# Side-chain edits in a minibinder against an IS200/IS605 family transposase

A protein surface that mixes hydrophobic side chains, charged groups and exposed backbone poses a chemical problem: a binder must cover the nonpolar atoms while compensating any polar groups it takes out of water. Such a site, on an IS200/IS605 family transposase from a Planctomycetota bacterium, was the target of a 79-residue helical minibinder.

Target sequence: MGSTYYSVHVHVIFTCKDRRPLITPDIQSRIHKYISGICRKRDCHLVEGGGVDNHLHLLIGLSMTNAIADLLRDIKANSSRWVHETWPKQEFGWQDGYAAFSVSASMIARTRKYIRNQEEHHKKHSLEDELDGFLKMHGMVLNEDGSVSRAPLPEPDDSAAPDGAQDDGSD

Starting binder sequence: SEEELARELGYMMMEFATLIQQVAQVEANGGDKAALRGYVAKLEDLLARVKASKDTTADQARLVQLIERHLANVKRKAQ

All structures and binding effects were computed rather than measured. Each candidate was made from the best design so far, termed the baseline, and compared with it. Edits always refer to binder residues.

## 1. I20R

The I20R variant showed greatly reduced predicted binding. In helix 1, binder I20 had rested against target L135 and V148, whereas the arginine variant could not be placed reliably on the target. The likely cause was the cost of burying a charge among these hydrocarbon side chains. Isoleucine was retained.

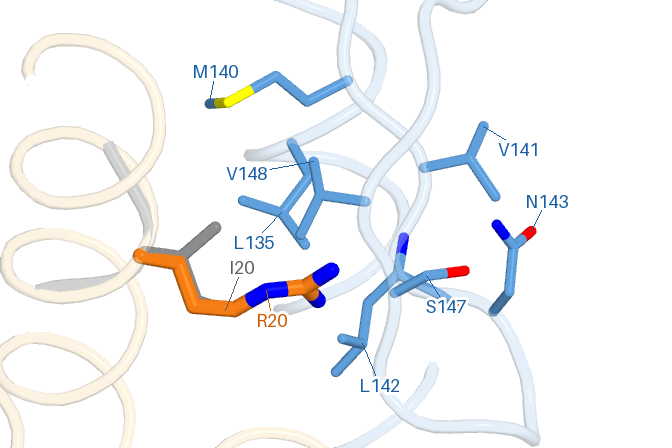
I20R overlaid on the earlier pose near target L135 and V148, with the old side chain gray, the new one orange and target residues blue. Only one of the repeated predictions is pictured each time, with dashes for its possible hydrogen bonds; only those that persist from model to model count as bonds in the text.

## 2. G10R

Under G10R, the computed affinity moved upward. Glycine in helix 1 had only grazed target L127. Arginine lay against target H122, L127 and E130, hydrogen-bonded to the H125 backbone and formed a salt bridge with E130. Its long, positively charged side chain apparently filled unused space beside an acidic partner. Binder E4 and R7 also gained contacts, and G10R entered the baseline.

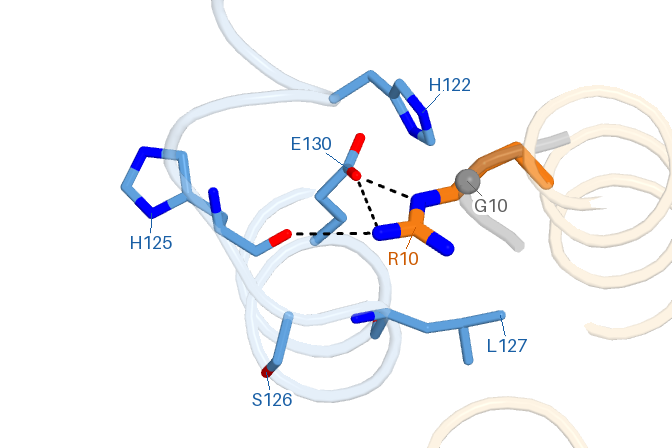
G10R beside target H122, H125, L127 and E130.

## 3. R76D

With R76D, the binder was expected to bind about as before. In helix 3, arginine had made marginal contact with target D145, and aspartate found no steady partner. The position probably lay too far out for a charge reversal to matter. The edit was not kept.

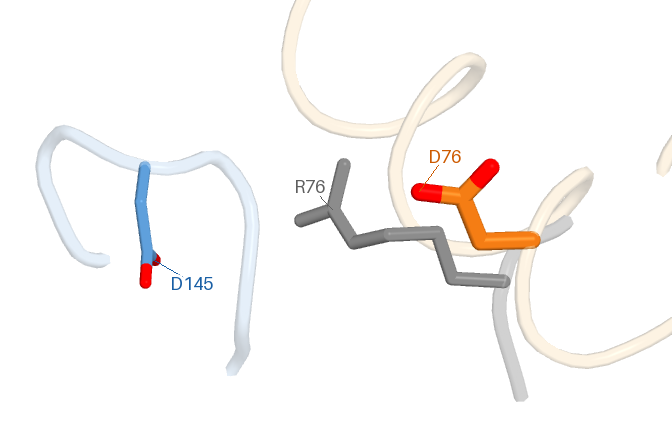
R76D near target D145.

## 4. D59I

In the prediction, D59I made binding much weaker. Binder D59, in helix 3, had touched target L127 and hydrogen-bonded to its backbone. Isoleucine preserved the packing but could not form the bond, and contacts from binder E4 and R7 were lost or rearranged. Nonpolar contact seemed a poor substitute for satisfying the backbone, and D59 stayed.

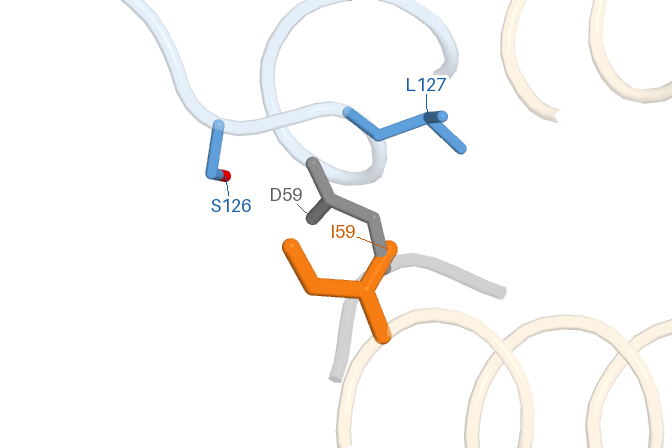
D59I beside target S126 and L127.

## 5. D59N

The D59N variant showed reduced binding in the model. Although close to aspartate in shape, asparagine also lost the bond to target L127 while remaining against it, and binder E4 and R7 again lost contacts. Target L127 lay at the start of a helix, where free backbone NH groups generally favor a negative charge. This may explain why both neutral replacements fell short. The baseline was unchanged.

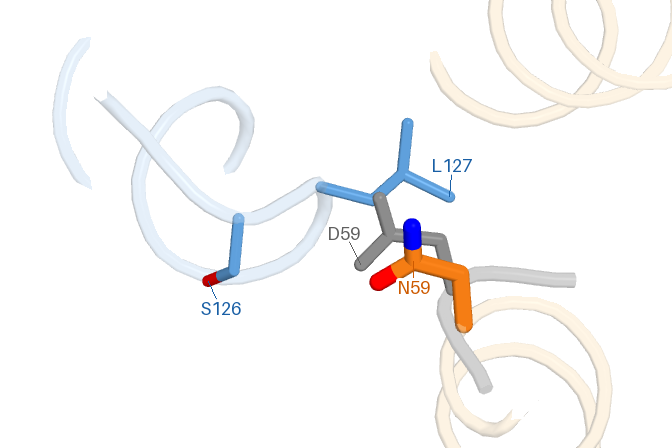
D59N beside target S126 and L127.

## 6. A17Y

Under A17Y, the predicted affinity fell. Alanine in helix 1 had touched target F134, while tyrosine also reached F101, L131, L135, H138 and M140. However, binder E4, E8 and Y11 lost contacts farther along the helix. The bulky ring may have disturbed the seating of the whole helix, offsetting its local gains. Alanine was retained.

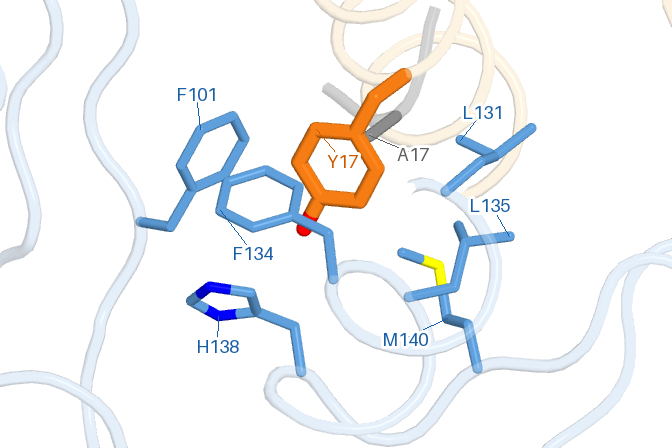
A17Y among target F101, L131, F134, L135, H138 and M140.

## 7. R10N

With R10N, the binder was predicted to bind less avidly. Asparagine hydrogen-bonded to target E130 but gave up the salt bridge, the bond to the H125 backbone and the packing around H122 and L127. Like glycine, it presumably lacked the reach and charge for this site. R10 remained.

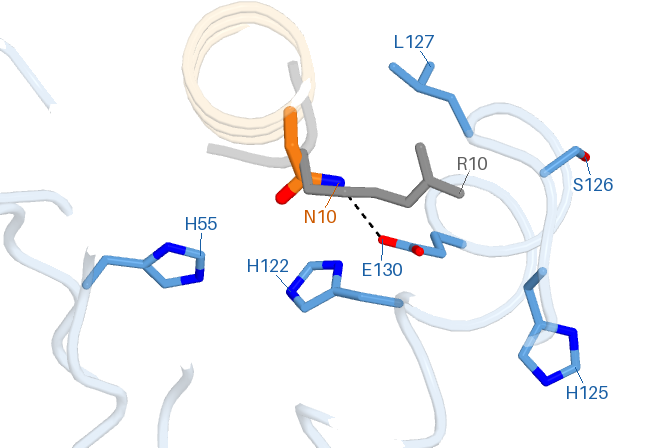
R10N near target H122, H125, L127 and E130.

## 8. Y11H

As modelled, Y11H made binding weaker. Tyrosine in helix 1 had contacted target I13, F14, T15, R19 and H55. Histidine instead met the target loop at V52 and N54 and hydrogen-bonded to D53. Binder E15 and R49 gained contact with target R19, while binder E4 and R7 lost contacts. The new arrangement apparently did not repay the lost packing, and the edit was dropped.

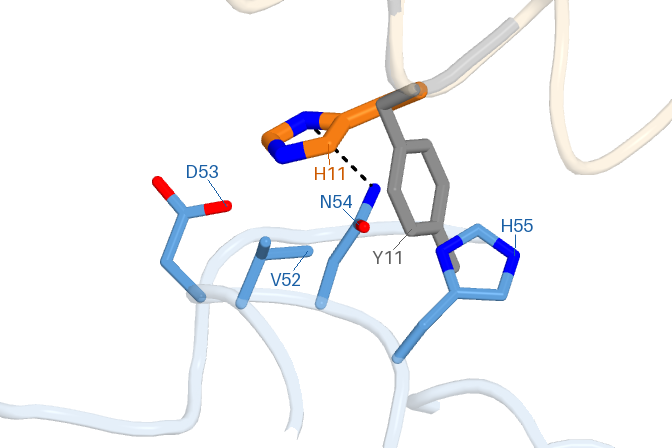
Y11H near target V52, D53, N54 and H55, with the old binder overlaid on the new pose.

## 9. Q21F

The Q21F variant showed improved predicted binding. Glutamine in helix 1 had reached target F101 and M140. Phenylalanine kept these partners and added F134, L135 and H138, suggesting that a ring filled this largely nonpolar pocket better than an amide did. Binder E15 gained a salt bridge to target R19. Binder E4 and R7 lost contacts here too, so such losses alone were a poor guide to outcome. Q21F joined G10R in the baseline.

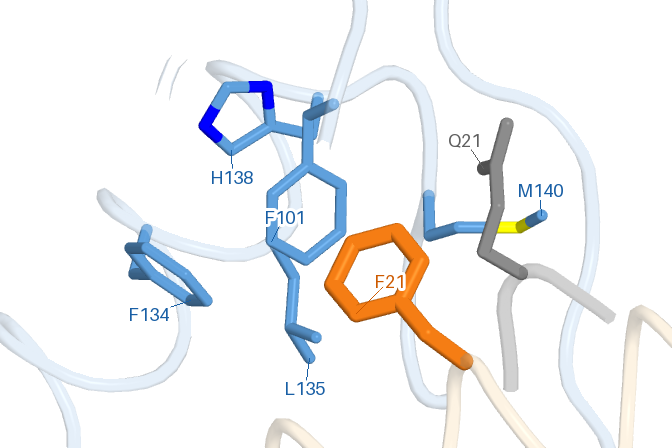
Q21F among target F101, F134, L135, H138 and M140.

## 10. E15M

Under E15M, the computed affinity moved downward. Glutamate in helix 1 had formed a salt bridge with target R19, which methionine scarcely reached. Binder E8 paired with that arginine instead, but apparently did not make up for the original charge pair. E15 was retained.

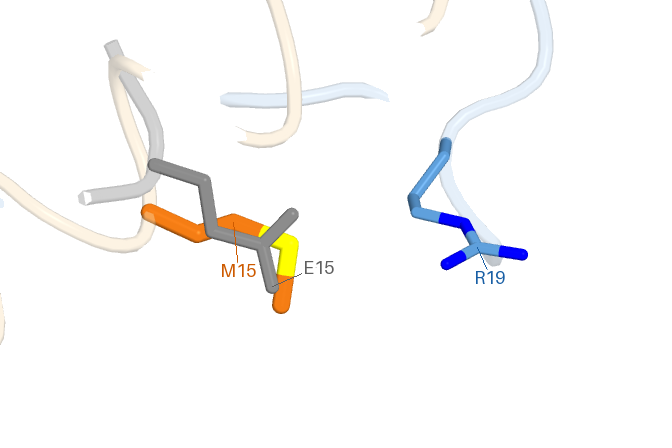
E15M beside target R19.

## 11. N73V

With N73V, the binder was expected to hold the target much as before. Both side chains lay against target G146 and S147 from helix 3, suggesting that this contact depended little on polarity. The baseline kept asparagine.

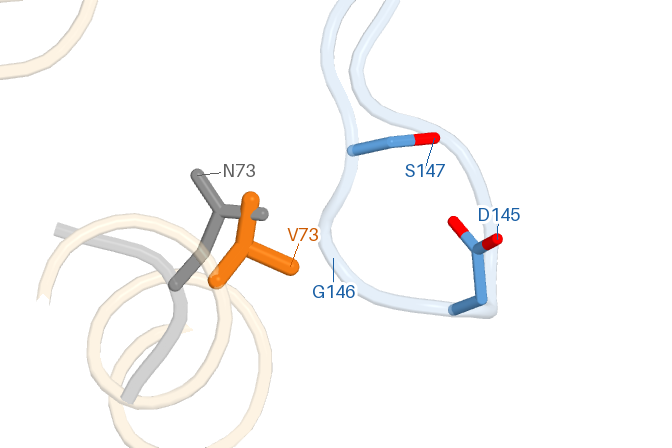
N73V near target D145, G146 and S147.

## 12. M13Q

In the prediction, M13Q made essentially no difference to binding. Like methionine, glutamine in helix 1 contacted target L127 and L131. It also hydrogen-bonded to the L127 backbone, while binder D59 lost its own bond there. One interaction may simply have replaced the other. The edit was not carried forward.

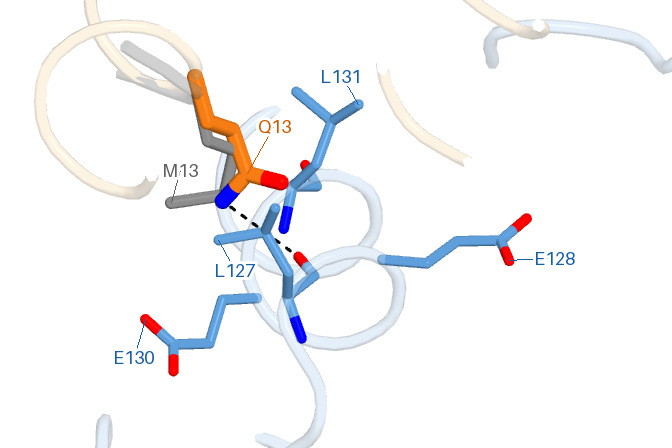
M13Q beside target L127, E128, E130 and L131.

## 13. F21V

The F21V variant showed sharply reduced binding in the model. Valine still touched target F101, H138 and M140 but no longer reached F134 or L135. Elsewhere, binder R10 lost its packing and binder D59 its hydrogen bond at target L127. Hydrophobicity without the ring's reach appeared insufficient, and F21 stayed.

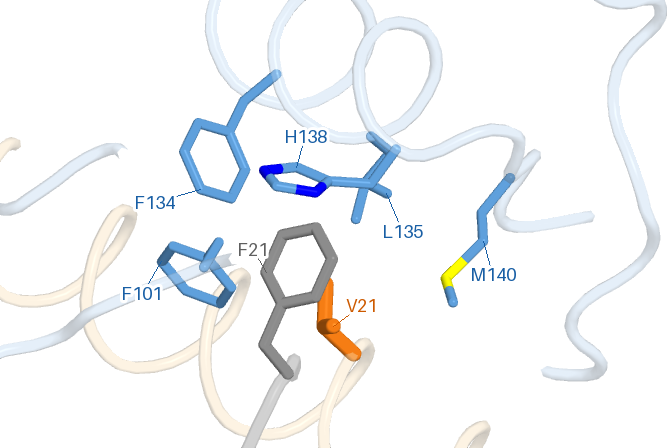
F21V among target F101, F134, L135, H138 and M140.

## 14. F21T

Under F21T, the predicted affinity declined. Threonine kept only target F101 and M140 as partners, although binder T18 gained contact with target A99. This again suggested an underfilled pocket, but the local contacts did not explain why threonine cost less than valine. Phenylalanine was retained.

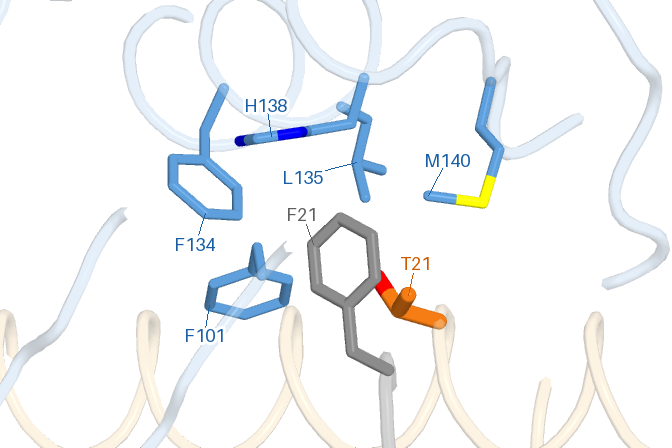
F21T among target F101, F134, L135, H138 and M140.

## 15. T18Y

With T18Y, the binder was predicted to bind less avidly. Threonine in helix 1 had only brushed target A99. Tyrosine settled against both A99 and F101, and binder R7 gained a salt bridge to target E119. These added contacts did not account for the decline. The edit was discarded.

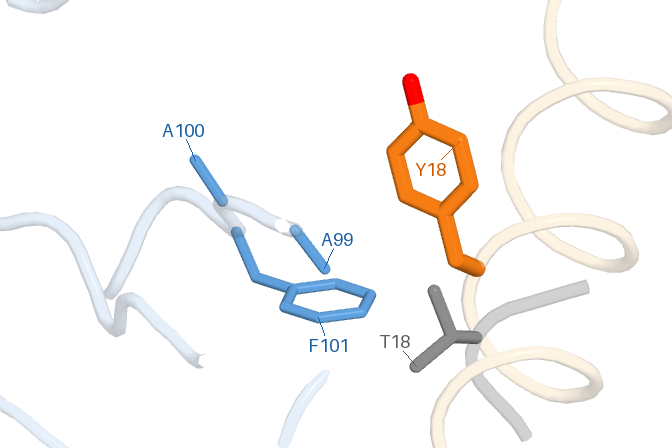
T18Y near target A99, A100 and F101.

## 16. A17E

As computed, A17E made binding weaker. Glutamate touched target L131 as well as F134, placing a charge in nonpolar surroundings. Binder R10 and M14 lost contact with target L127 and F134, respectively, and binder R62 lost its salt bridge to target E144. Together with A17Y, this suggested that the position had little room for a larger side chain. A17 remained.

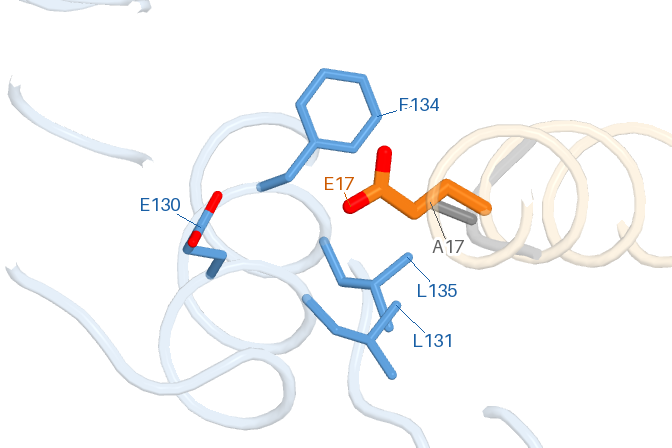
A17E beside target E130, L131, F134 and L135.

## 17. Y11N

The Y11N variant showed improved modelled binding. In this baseline, tyrosine had lain along target V52 through H55 and hydrogen-bonded to D53. Asparagine covered less of that stretch but bonded to both D53 and N54. Binder R10 gained a bond to the target H122 backbone, and binder M14 reached target H55 and H57. The compact amide may have let helix 1 settle closer in a way that histidine, tested on an earlier baseline, had not. Y11N was carried forward.

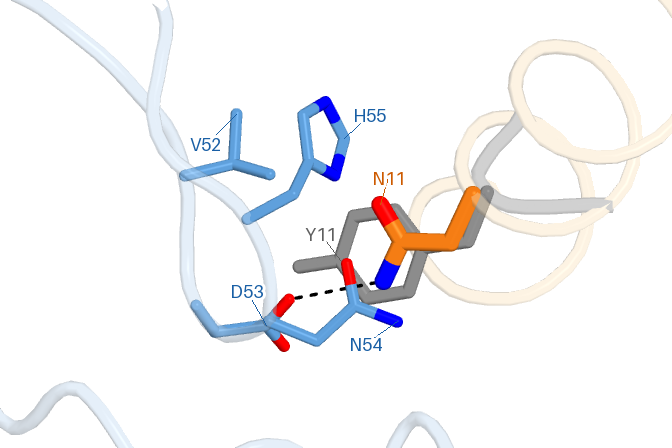
Y11N beside target V52, D53, N54 and H55.

## 18. R69K

Under R69K, the predicted affinity hardly moved. Lysine in helix 3 preserved arginine's hydrogen bond to the backbone of target E144 but lost the salt bridge to that residue, suggesting that this charge pair contributed little. The baseline kept arginine.

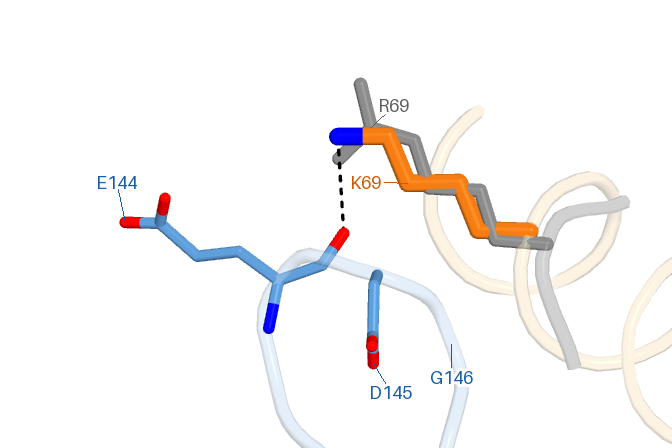
R69K near target E144, D145 and G146.

## The final design and the target's preferences

The best design was G10R+Y11N+Q21F. It was predicted to bind far better than the starting design, with a confidently modelled interface.

Final binder sequence: SEEELARELRNMMMEFATLIFQVAQVEANGGDKAALRGYVAKLEDLLARVKASKDTTADQARLVQLIERHLANVKRKAQ

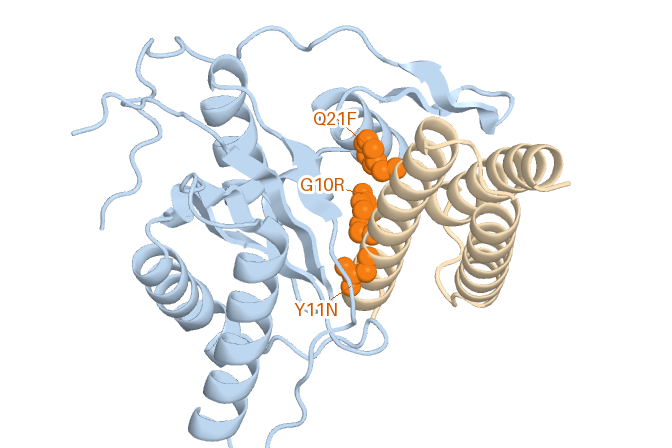
The final complex, with the target pale blue, the binder pale orange and the side chains from G10R+Y11N+Q21F as orange spheres.

The predictions favored a hydrophobic center on binder helix 1: isoleucine at position 20 against target L135 and V148, phenylalanine at 21 in the pocket around target F101, F134 and M140, and a small alanine at 17. Around this center they favored closely matched polar groups. These were a long cation at binder position 10 for target E130 and the nearby backbone, a short amide at 11 for target D53 and N54, and carboxylates at 15 and 59 for target R19 and the L127 backbone, respectively.

Binder positions 13, 69, 73 and 76 each tolerated the replacement tested. The predictions disfavored arginine at 20, larger side chains at 17 or 18, small ones at 21, and removal of the charges at 10, 15 or 59.